The binder covers a surface made of a loop, two strands and a short helical stretch on an ArsR family transcriptional regulator from an unclassified Streptomyces. Exposed hydrophobic side chains lie there among charged and polar groups. The binder, an 89-residue helical minibinder, meets them mainly with its second and third helices. All structures and outcomes here come from prediction, not measurement.

Target sequence: MALLIGTGRARIMRALEMPKTTTAVAQSLGLAKSTVSQHLVVLTSAGIVWRQRLGGRVFYQLDHSGFALLEQLGD

Starting binder: MSRRERIVREIVRRALAFQRRAVRRYKRRAARAGGDDDGERIEHEFLTAVARIERAALRALRRRAGLSLEEALDVLRYLKREDLRELEA

Backbone model:
């Protein structure tokens, strides 16, 4: 997985199994917010990550289709 | 109504009930929140609960009702629309 999408993006995808803000992802991984933001733009535009707004904040999470695909592989 | 349709309706009904309960809890807590840190925590906990409800529904639709992935994702899009409607109500 990491070899196909790069280590930084793979770490962010794993962190986003549940919804997180950019700040929460950065804190979780010890990465700069700007670095995480750049990865999230790419992952969101690729349809890998879902972006949603609640309470004036933006949260990201792994798309359900991507999550379902990972579970399907375990079958 | 077929057996499969009954199973899908049961799964959807339960997921919607869980979502409504989560939305009500979120709204009560959000109304009482005193600061940004409390607000973000409440938002995060709500979105996490919804994600878990949706993933459990996805699994049930696939395994119990035998829906294809594409069919199950269509049902999840319906659930998401209902969740957003409930939040805005």
């Amino acid at each position: 997985m990491a070899l196909l999408i790069g280590t930084g993006r793979a770490r962010i995808m794993r962190a986003l199994e549940m919804p997180k803000t950019t700040t929460a992802v950065a804190q979780s991984l010890g990465l700069a917010k700007s670095t995480v933001s750049q990865h999230l733009v790419v992952l969101t535009s690729a349809g890998i990550v879902w972006r949603q707004r609640l309470g004036g904040r933006v949260f990201y999470q792994l798309d359900h289709s991507g999550f379902a695909l990972l579970e399907q592989l375990g079958d | 109504m077929s057996r499969r349709e009954r199973i899908v309706r049961e799964i959807v009904r339960r997921a919607l009930a869980f979502q409504r309960r989560a939305v009500r809890r979120y709204k009560r807590r959000a109304a009482r929140a005193g600061g940004d840190d409390d607000g973000e925590r409440i938002e995060h906990e709500f979105l996490t609960a919804v994600a878990r409800i949706e993933r459990a529904a996805l699994r049930a639709l696939r395994r119990r009702a035998g829906l294809s992935l594409e069919e199950a994702l269509d049902v999840l899009r319906y659930l998401k629309r209902e969740d957003l409607r409930e939040l805005e109500a």

Each variant mutates the template, the best binder so far.

## Variant 1: positions 43 and 54

Swap in Glu43→Gln and Glu54→His, both on helix 2, and predicted binding strengthens. Gln43 trades a salt bridge with target Arg57 for hydrogen bonds to that residue and to the backbone of target Leu54. Its amide, unlike a carboxylate, can donate as well as accept. His54 keeps the hydrogen bond to target His64. Either mutation may be responsible, and both enter the template.

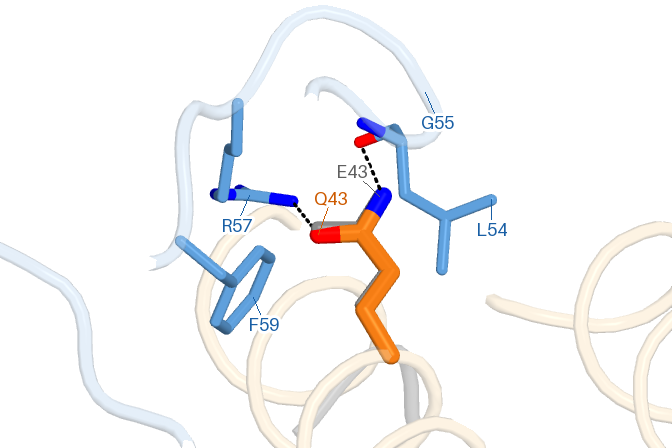
Glu43→Gln beside target Leu54, Arg57 and Phe59, with the old side chain gray, the new orange and the target blue. Throughout, dashed lines are the polar contacts of just the one model drawn; a bond that most other predictions lack is treated as absent in the text.

## Variant 2: positions 43, 69 and 87

With Gln43→His, Leu69→Tyr and Leu87→Lys, predicted binding suffers badly, and no reliable complex emerges. A rigid ring may not reproduce Gln43's hydrogen bonds, while lysine puts charge where Leu87 lay against target Leu54. Leu69 hardly reached the target.

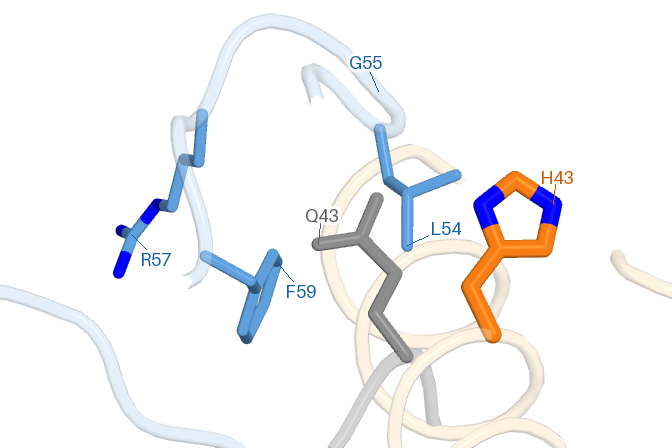
Gln43→His near target Leu54, Arg57 and Phe59.

## Variant 3: positions 43, 52 and 80

Following Gln43→Trp, Arg52→Met and Lys80→Tyr, the binder is expected to bind far more weakly. Its placement is uncertain. Tryptophan may crowd Gln43's site, but the side chains resting on target Met18 and Trp50 change too.

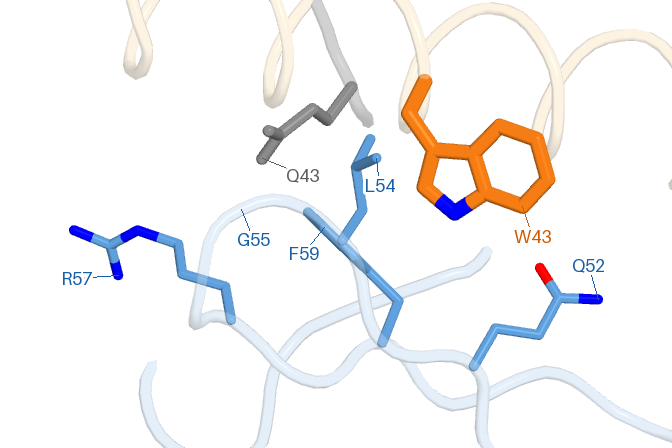
Gln43→Trp among target Gln52, Leu54, Arg57 and Phe59.

## Variant 4: positions 36 and 76

The Asp36→Glu, Leu76→Gln variant engages the target much less strongly in the model, without settling into a clear position. Lengthening Asp36 could disturb its salt bridge with target Arg57, and glutamine removes a hydrophobic contact with target His64.

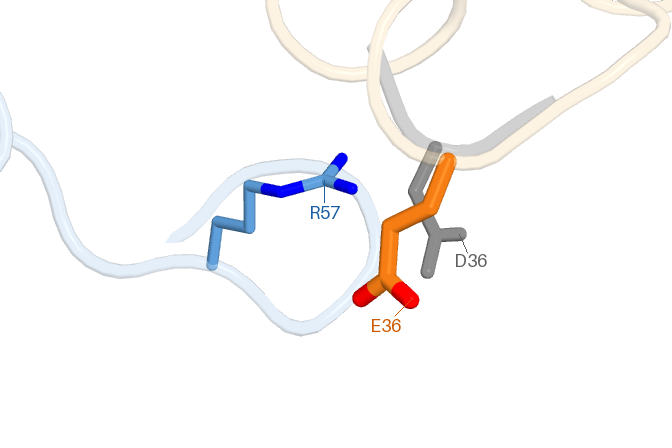
Asp36→Glu beside target Arg57.

## Variant 5: positions 40, 55 and 73

Computed affinity after Glu40→Asp, Arg55→Lys and Leu73→Asp stands far below the template's, with no dependable binding geometry. Arg55 hydrogen-bonded to target Gln61 and the backbones of Glu17 and Leu62, a network lysine probably cannot span. The aspartates shorten the reach toward target Arg57 and put charge beside target His64.

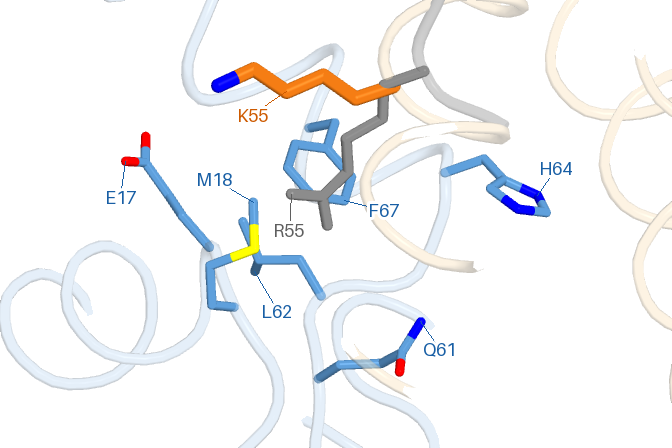
Arg55→Lys near target Glu17, Gln61, Leu62 and Phe67.

## Variant 6: position 80

Introduce Lys80→Arg on helix 3 and the modelled binder becomes stronger. Lysine lay against target Trp50. Arginine keeps that contact and adds a salt bridge to target Asp63 and a hydrogen bond to His64, presumably because its broad guanidinium can serve several partners. Binder Leu84 also reaches Trp50, although contacts with target Met18 loosen. Arg80 joins the template.

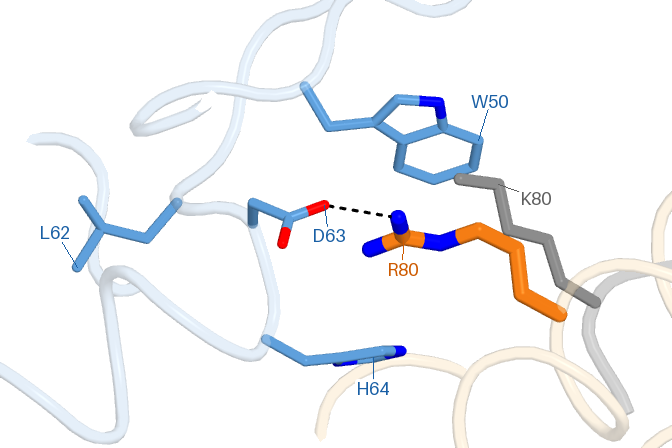
Lys80→Arg beside target Trp50, Asp63 and His64.

## Variant 7: positions 39, 43 and 44

With Gly39→Asp, Gln43→Asp and His44→Asp, predicted binding falls sharply, leaving the complex unresolved. Gln43 and His44 hydrogen-bonded to the target backbone, and aspartate cannot donate to a carbonyl. Three added negative charges on helix 2 may also repel one another.

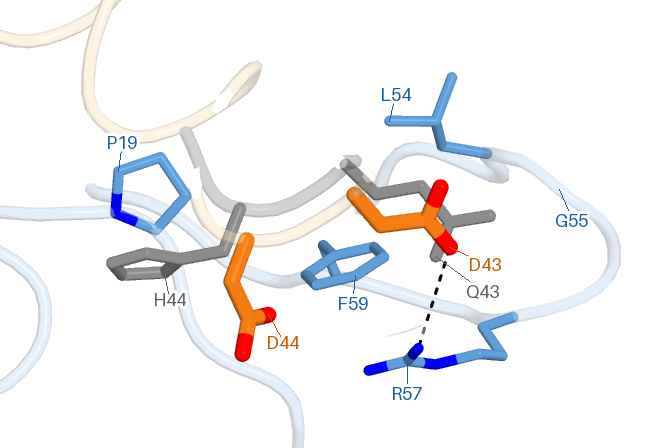
Gln43→Asp and His44→Asp near target Pro19, Leu54, Arg57 and Phe59.

## Variant 8: positions 44 and 55

Following His44→Gln and Arg55→Phe, the binder is predicted to bind more weakly. Gln44 preserves the hydrogen bond to target Pro19's backbone. Phe55 still meets target Phe67 but loses the Met18 contact and the bond to Glu17's backbone, making it the likelier cause.

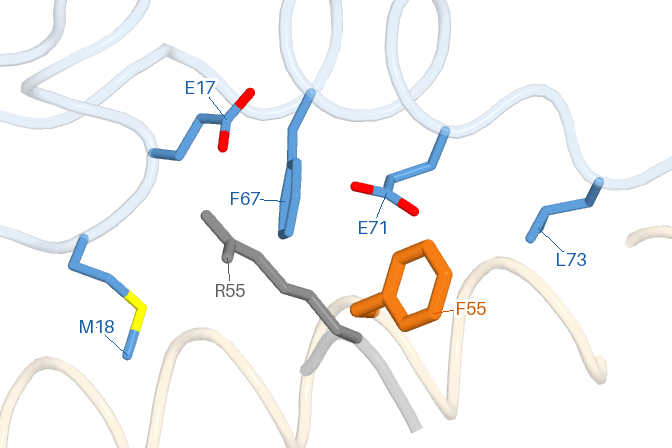
Arg55→Phe near target Glu17, Met18, Phe67 and Glu71.

## Variant 9: positions 47, 52 and 69

The Leu47→Glu, Arg52→Lys, Leu69→Glu variant is computed to bind far less strongly, and its docking is doubtful. Leu47 sat among target Pro19, Leu54 and Phe59, where burying a carboxylate should be costly. Position 69 likewise puts charge in place of a hydrophobic contact, with target Ala68.

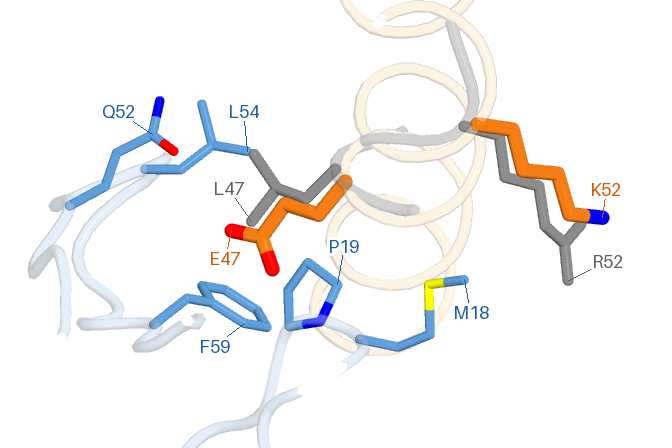
Leu47→Glu and Arg52→Lys, overlaid on the template's pose, near target Met18, Pro19, Leu54 and Phe59.

## Variant 10: positions 26, 55 and 73

Predicted affinity after Tyr26→Phe, Arg55→Thr and Leu73→Ile lies far below the template's, with no trustworthy arrangement of the chains. Two changes are conservative, though isoleucine's branching might fit poorly against target His64. Threonine looks too short to replace Arg55's contacts.

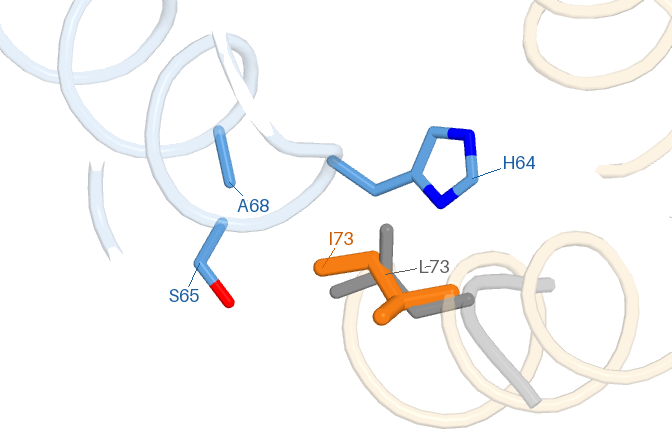
Leu73→Ile beside target His64, Ser65 and Ala68.

## Variant 11: position 48

Swap in Thr48→Asn and the binder ends up weaker in the prediction. Threonine only brushed target Met18 and Pro19, whereas asparagine rests on Met18. The contacts do not explain the loss.

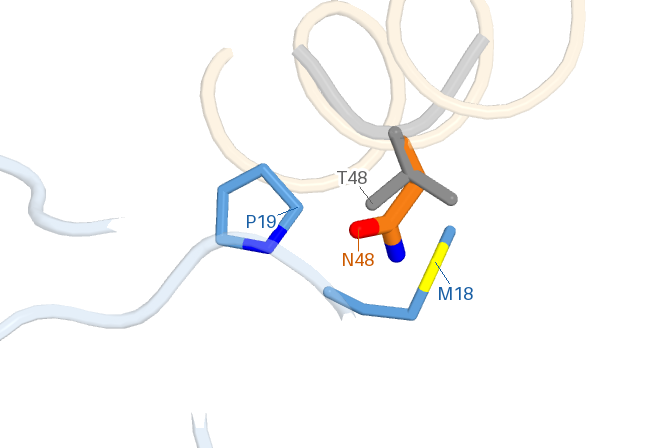
Thr48→Asn beside target Met18 and Pro19.

## Variant 12: position 80

With Arg80→Asp, modelled binding suffers greatly. Aspartate still hydrogen-bonds to target His64 but loses Trp50 and the salt bridge to Asp63, which now has a like charge nearby. Binder Leu84 and Leu87 also lose their contacts. This site appears to reward length and positive charge.

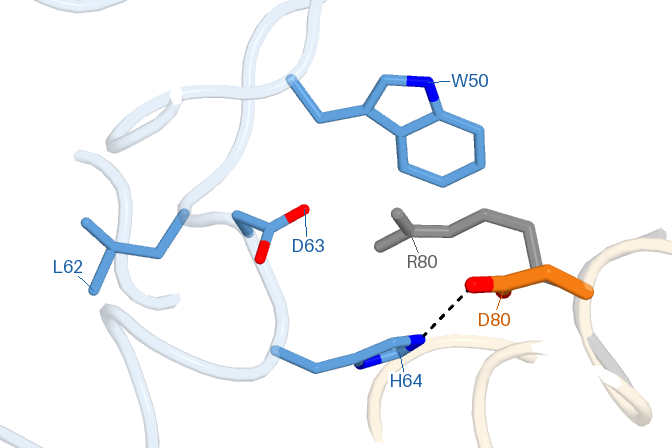
Arg80→Asp beside target Trp50, Asp63 and His64.

## Variant 13: positions 43, 55 and 76

Following Gln43→Glu, Arg55→Ile and Leu76→Phe, expected binding is much weaker. Glu43 regains its salt bridge with target Arg57 but forfeits the backbone hydrogen bonds. Ile55 retains only target Phe67, while Phe76 stays on His64. The lost bonds at both 43 and 55 may contribute.

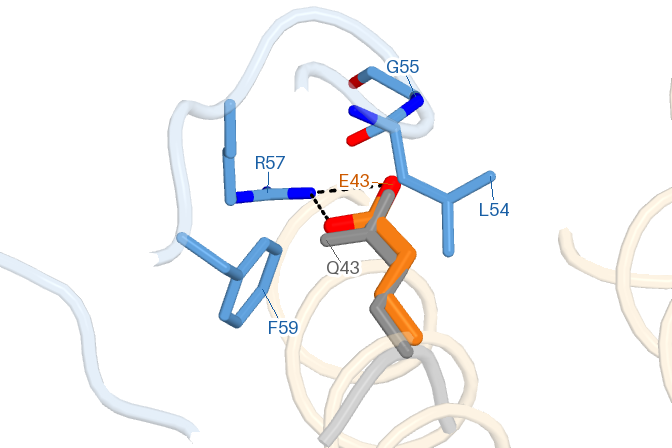
Gln43→Glu beside target Leu54, Gly55, Arg57 and Phe59.

## Variant 14: positions 46, 47 and 58

The Phe46→Tyr, Leu47→Val, Leu58→Phe variant engages the target more strongly in the model. Tyr46 stays on target Leu54, while the smaller Val47 leaves it but keeps Pro19 and Phe59. Phe58 covers target Ala68 as well as Phe67, and binder His44, Ala51 and Arg52 gain contacts. Helix 2 may be seated better, though no single mutation can be credited. All three enter the template.

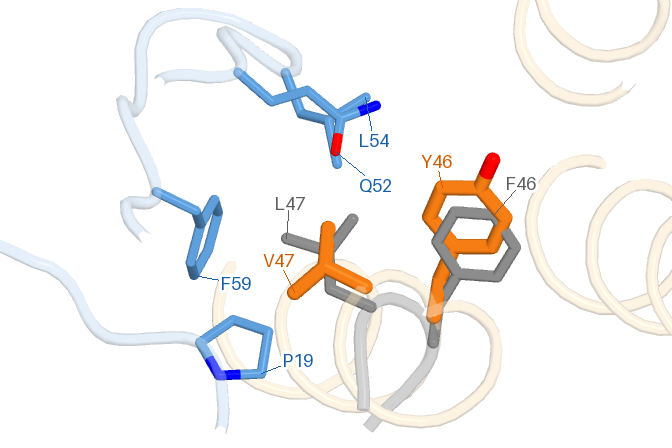
Leu47→Val and Phe46→Tyr near target Pro19, Leu54 and Phe59.

## Variant 15: positions 73 and 87

Computed affinity after Leu73→His and Leu87→His stands far below the template's. His87 gains contact with target Leu54, but His73 largely withdraws from target His64 and Ser65. Binder Arg59 also loses its salt bridge to target Glu71, suggesting that a poor fit at 73 unsettles its surroundings.

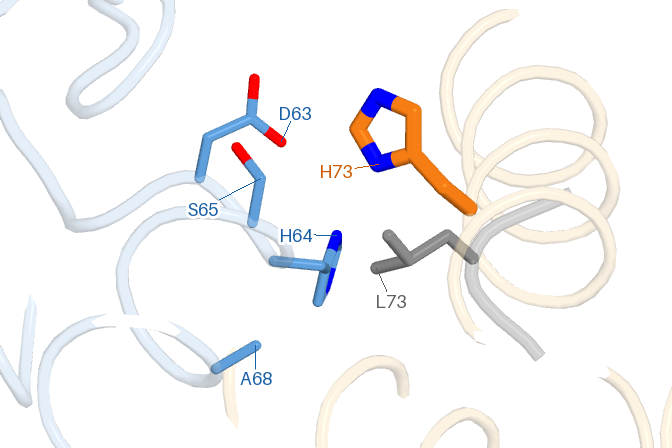
Leu73→His near target Asp63, His64 and Ser65.

## Variant 16: positions 40 and 55

Introduce Glu40→Ala and Arg55→Glu and predicted binding becomes far weaker. Ala40 cannot form the salt bridge with target Arg57. Glu55 loses the bond to target Glu17's backbone and scarcely meets the surface, and binder Phe58 loses its contacts too. Both sites probably pay a price.

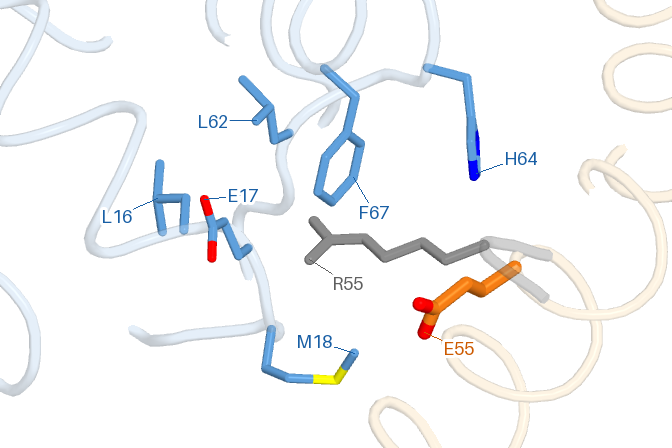
Arg55→Glu near target Glu17, Met18, His64 and Phe67.

## Variant 17: positions 58, 73 and 77

With Phe58→Tyr, Leu73→Gln and Arg77→Gln, modelled binding declines. Tyr58 moves from target Phe67 and Ala68 to His64, Gln73 loses target Ser65, and position 77 remains peripheral. The added polarity may suit this patch poorly.

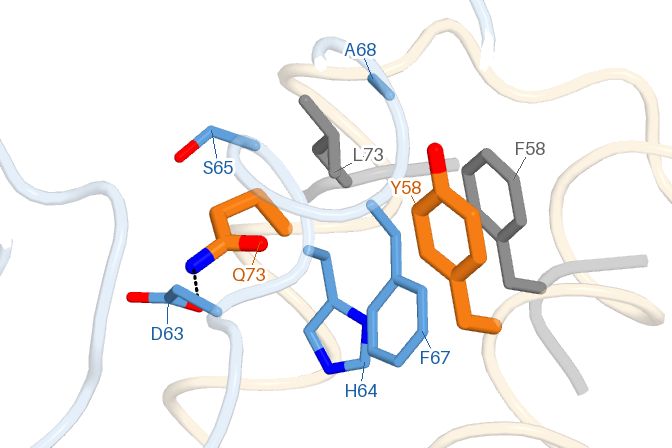
Leu73→Gln and Phe58→Tyr near target His64, Ser65, Phe67 and Ala68.

## Variant 18: positions 26, 44 and 48

Following Tyr26→Asp, His44→Phe and Thr48→Asn, the binder is expected to bind far more weakly, with no credible placement. Phenylalanine cannot make His44's hydrogen bond to target Pro19, and Asn48 was already unfavorable alone. Tyr26, on helix 1, only grazed the target, so its replacement might instead disturb the fold.

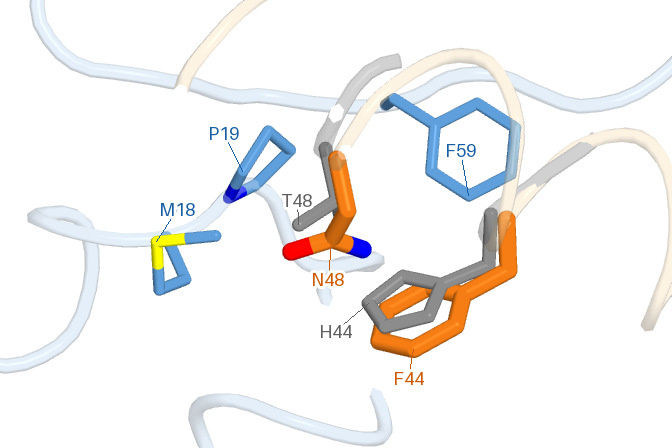
His44→Phe and Thr48→Asn near target Met18, Pro19 and Phe59.

## The resulting interface

Variant 14 is the best design, with a confidently modelled interface and predicted binding far stronger than the starting binder's. It carries Glu43→Gln, Phe46→Tyr, Leu47→Val, Glu54→His, Leu58→Phe and Lys80→Arg.

Final binder: MSRRERIVREIVRRALAFQRRAVRRYKRRAARAGGDDDGERIQHEYVTAVARIHRAAFRALRRRAGLSLEEALDVLRYLRREDLRELEA

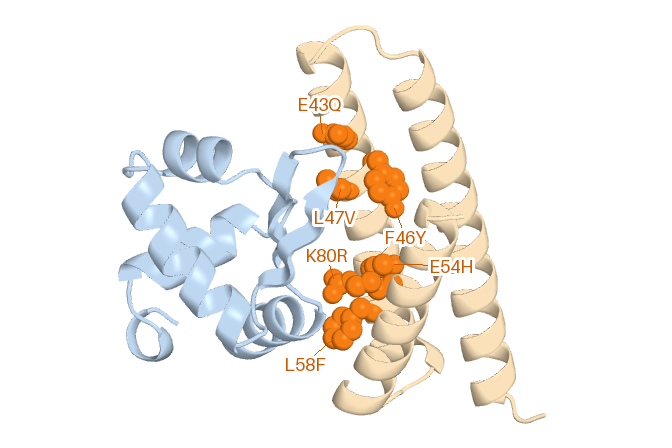
The final complex, with the target pale blue, the binder pale orange and the mutated side chains as orange spheres.

The predictions most clearly favor arginine at binder position 80, spanning target Trp50, Asp63 and His64. Other preferences rest mostly on combined mutations. On helix 2 they are acids at 36 and 40 facing target Arg57, and side chains that hydrogen-bond to the target backbone: Gln43, His44 and Arg55. Every variant replacing Arg55 fares worse.

Packing is favored from Tyr46 on target Leu54, Val47 on Pro19 and Phe59, and Phe58 on Phe67 and Ala68, with His54, Leu73 and Leu76 around target His64. The predictions argue against acids at 47, 55 and 80, rings or acids at 43, asparagine at 48, and polar replacements for Leu73.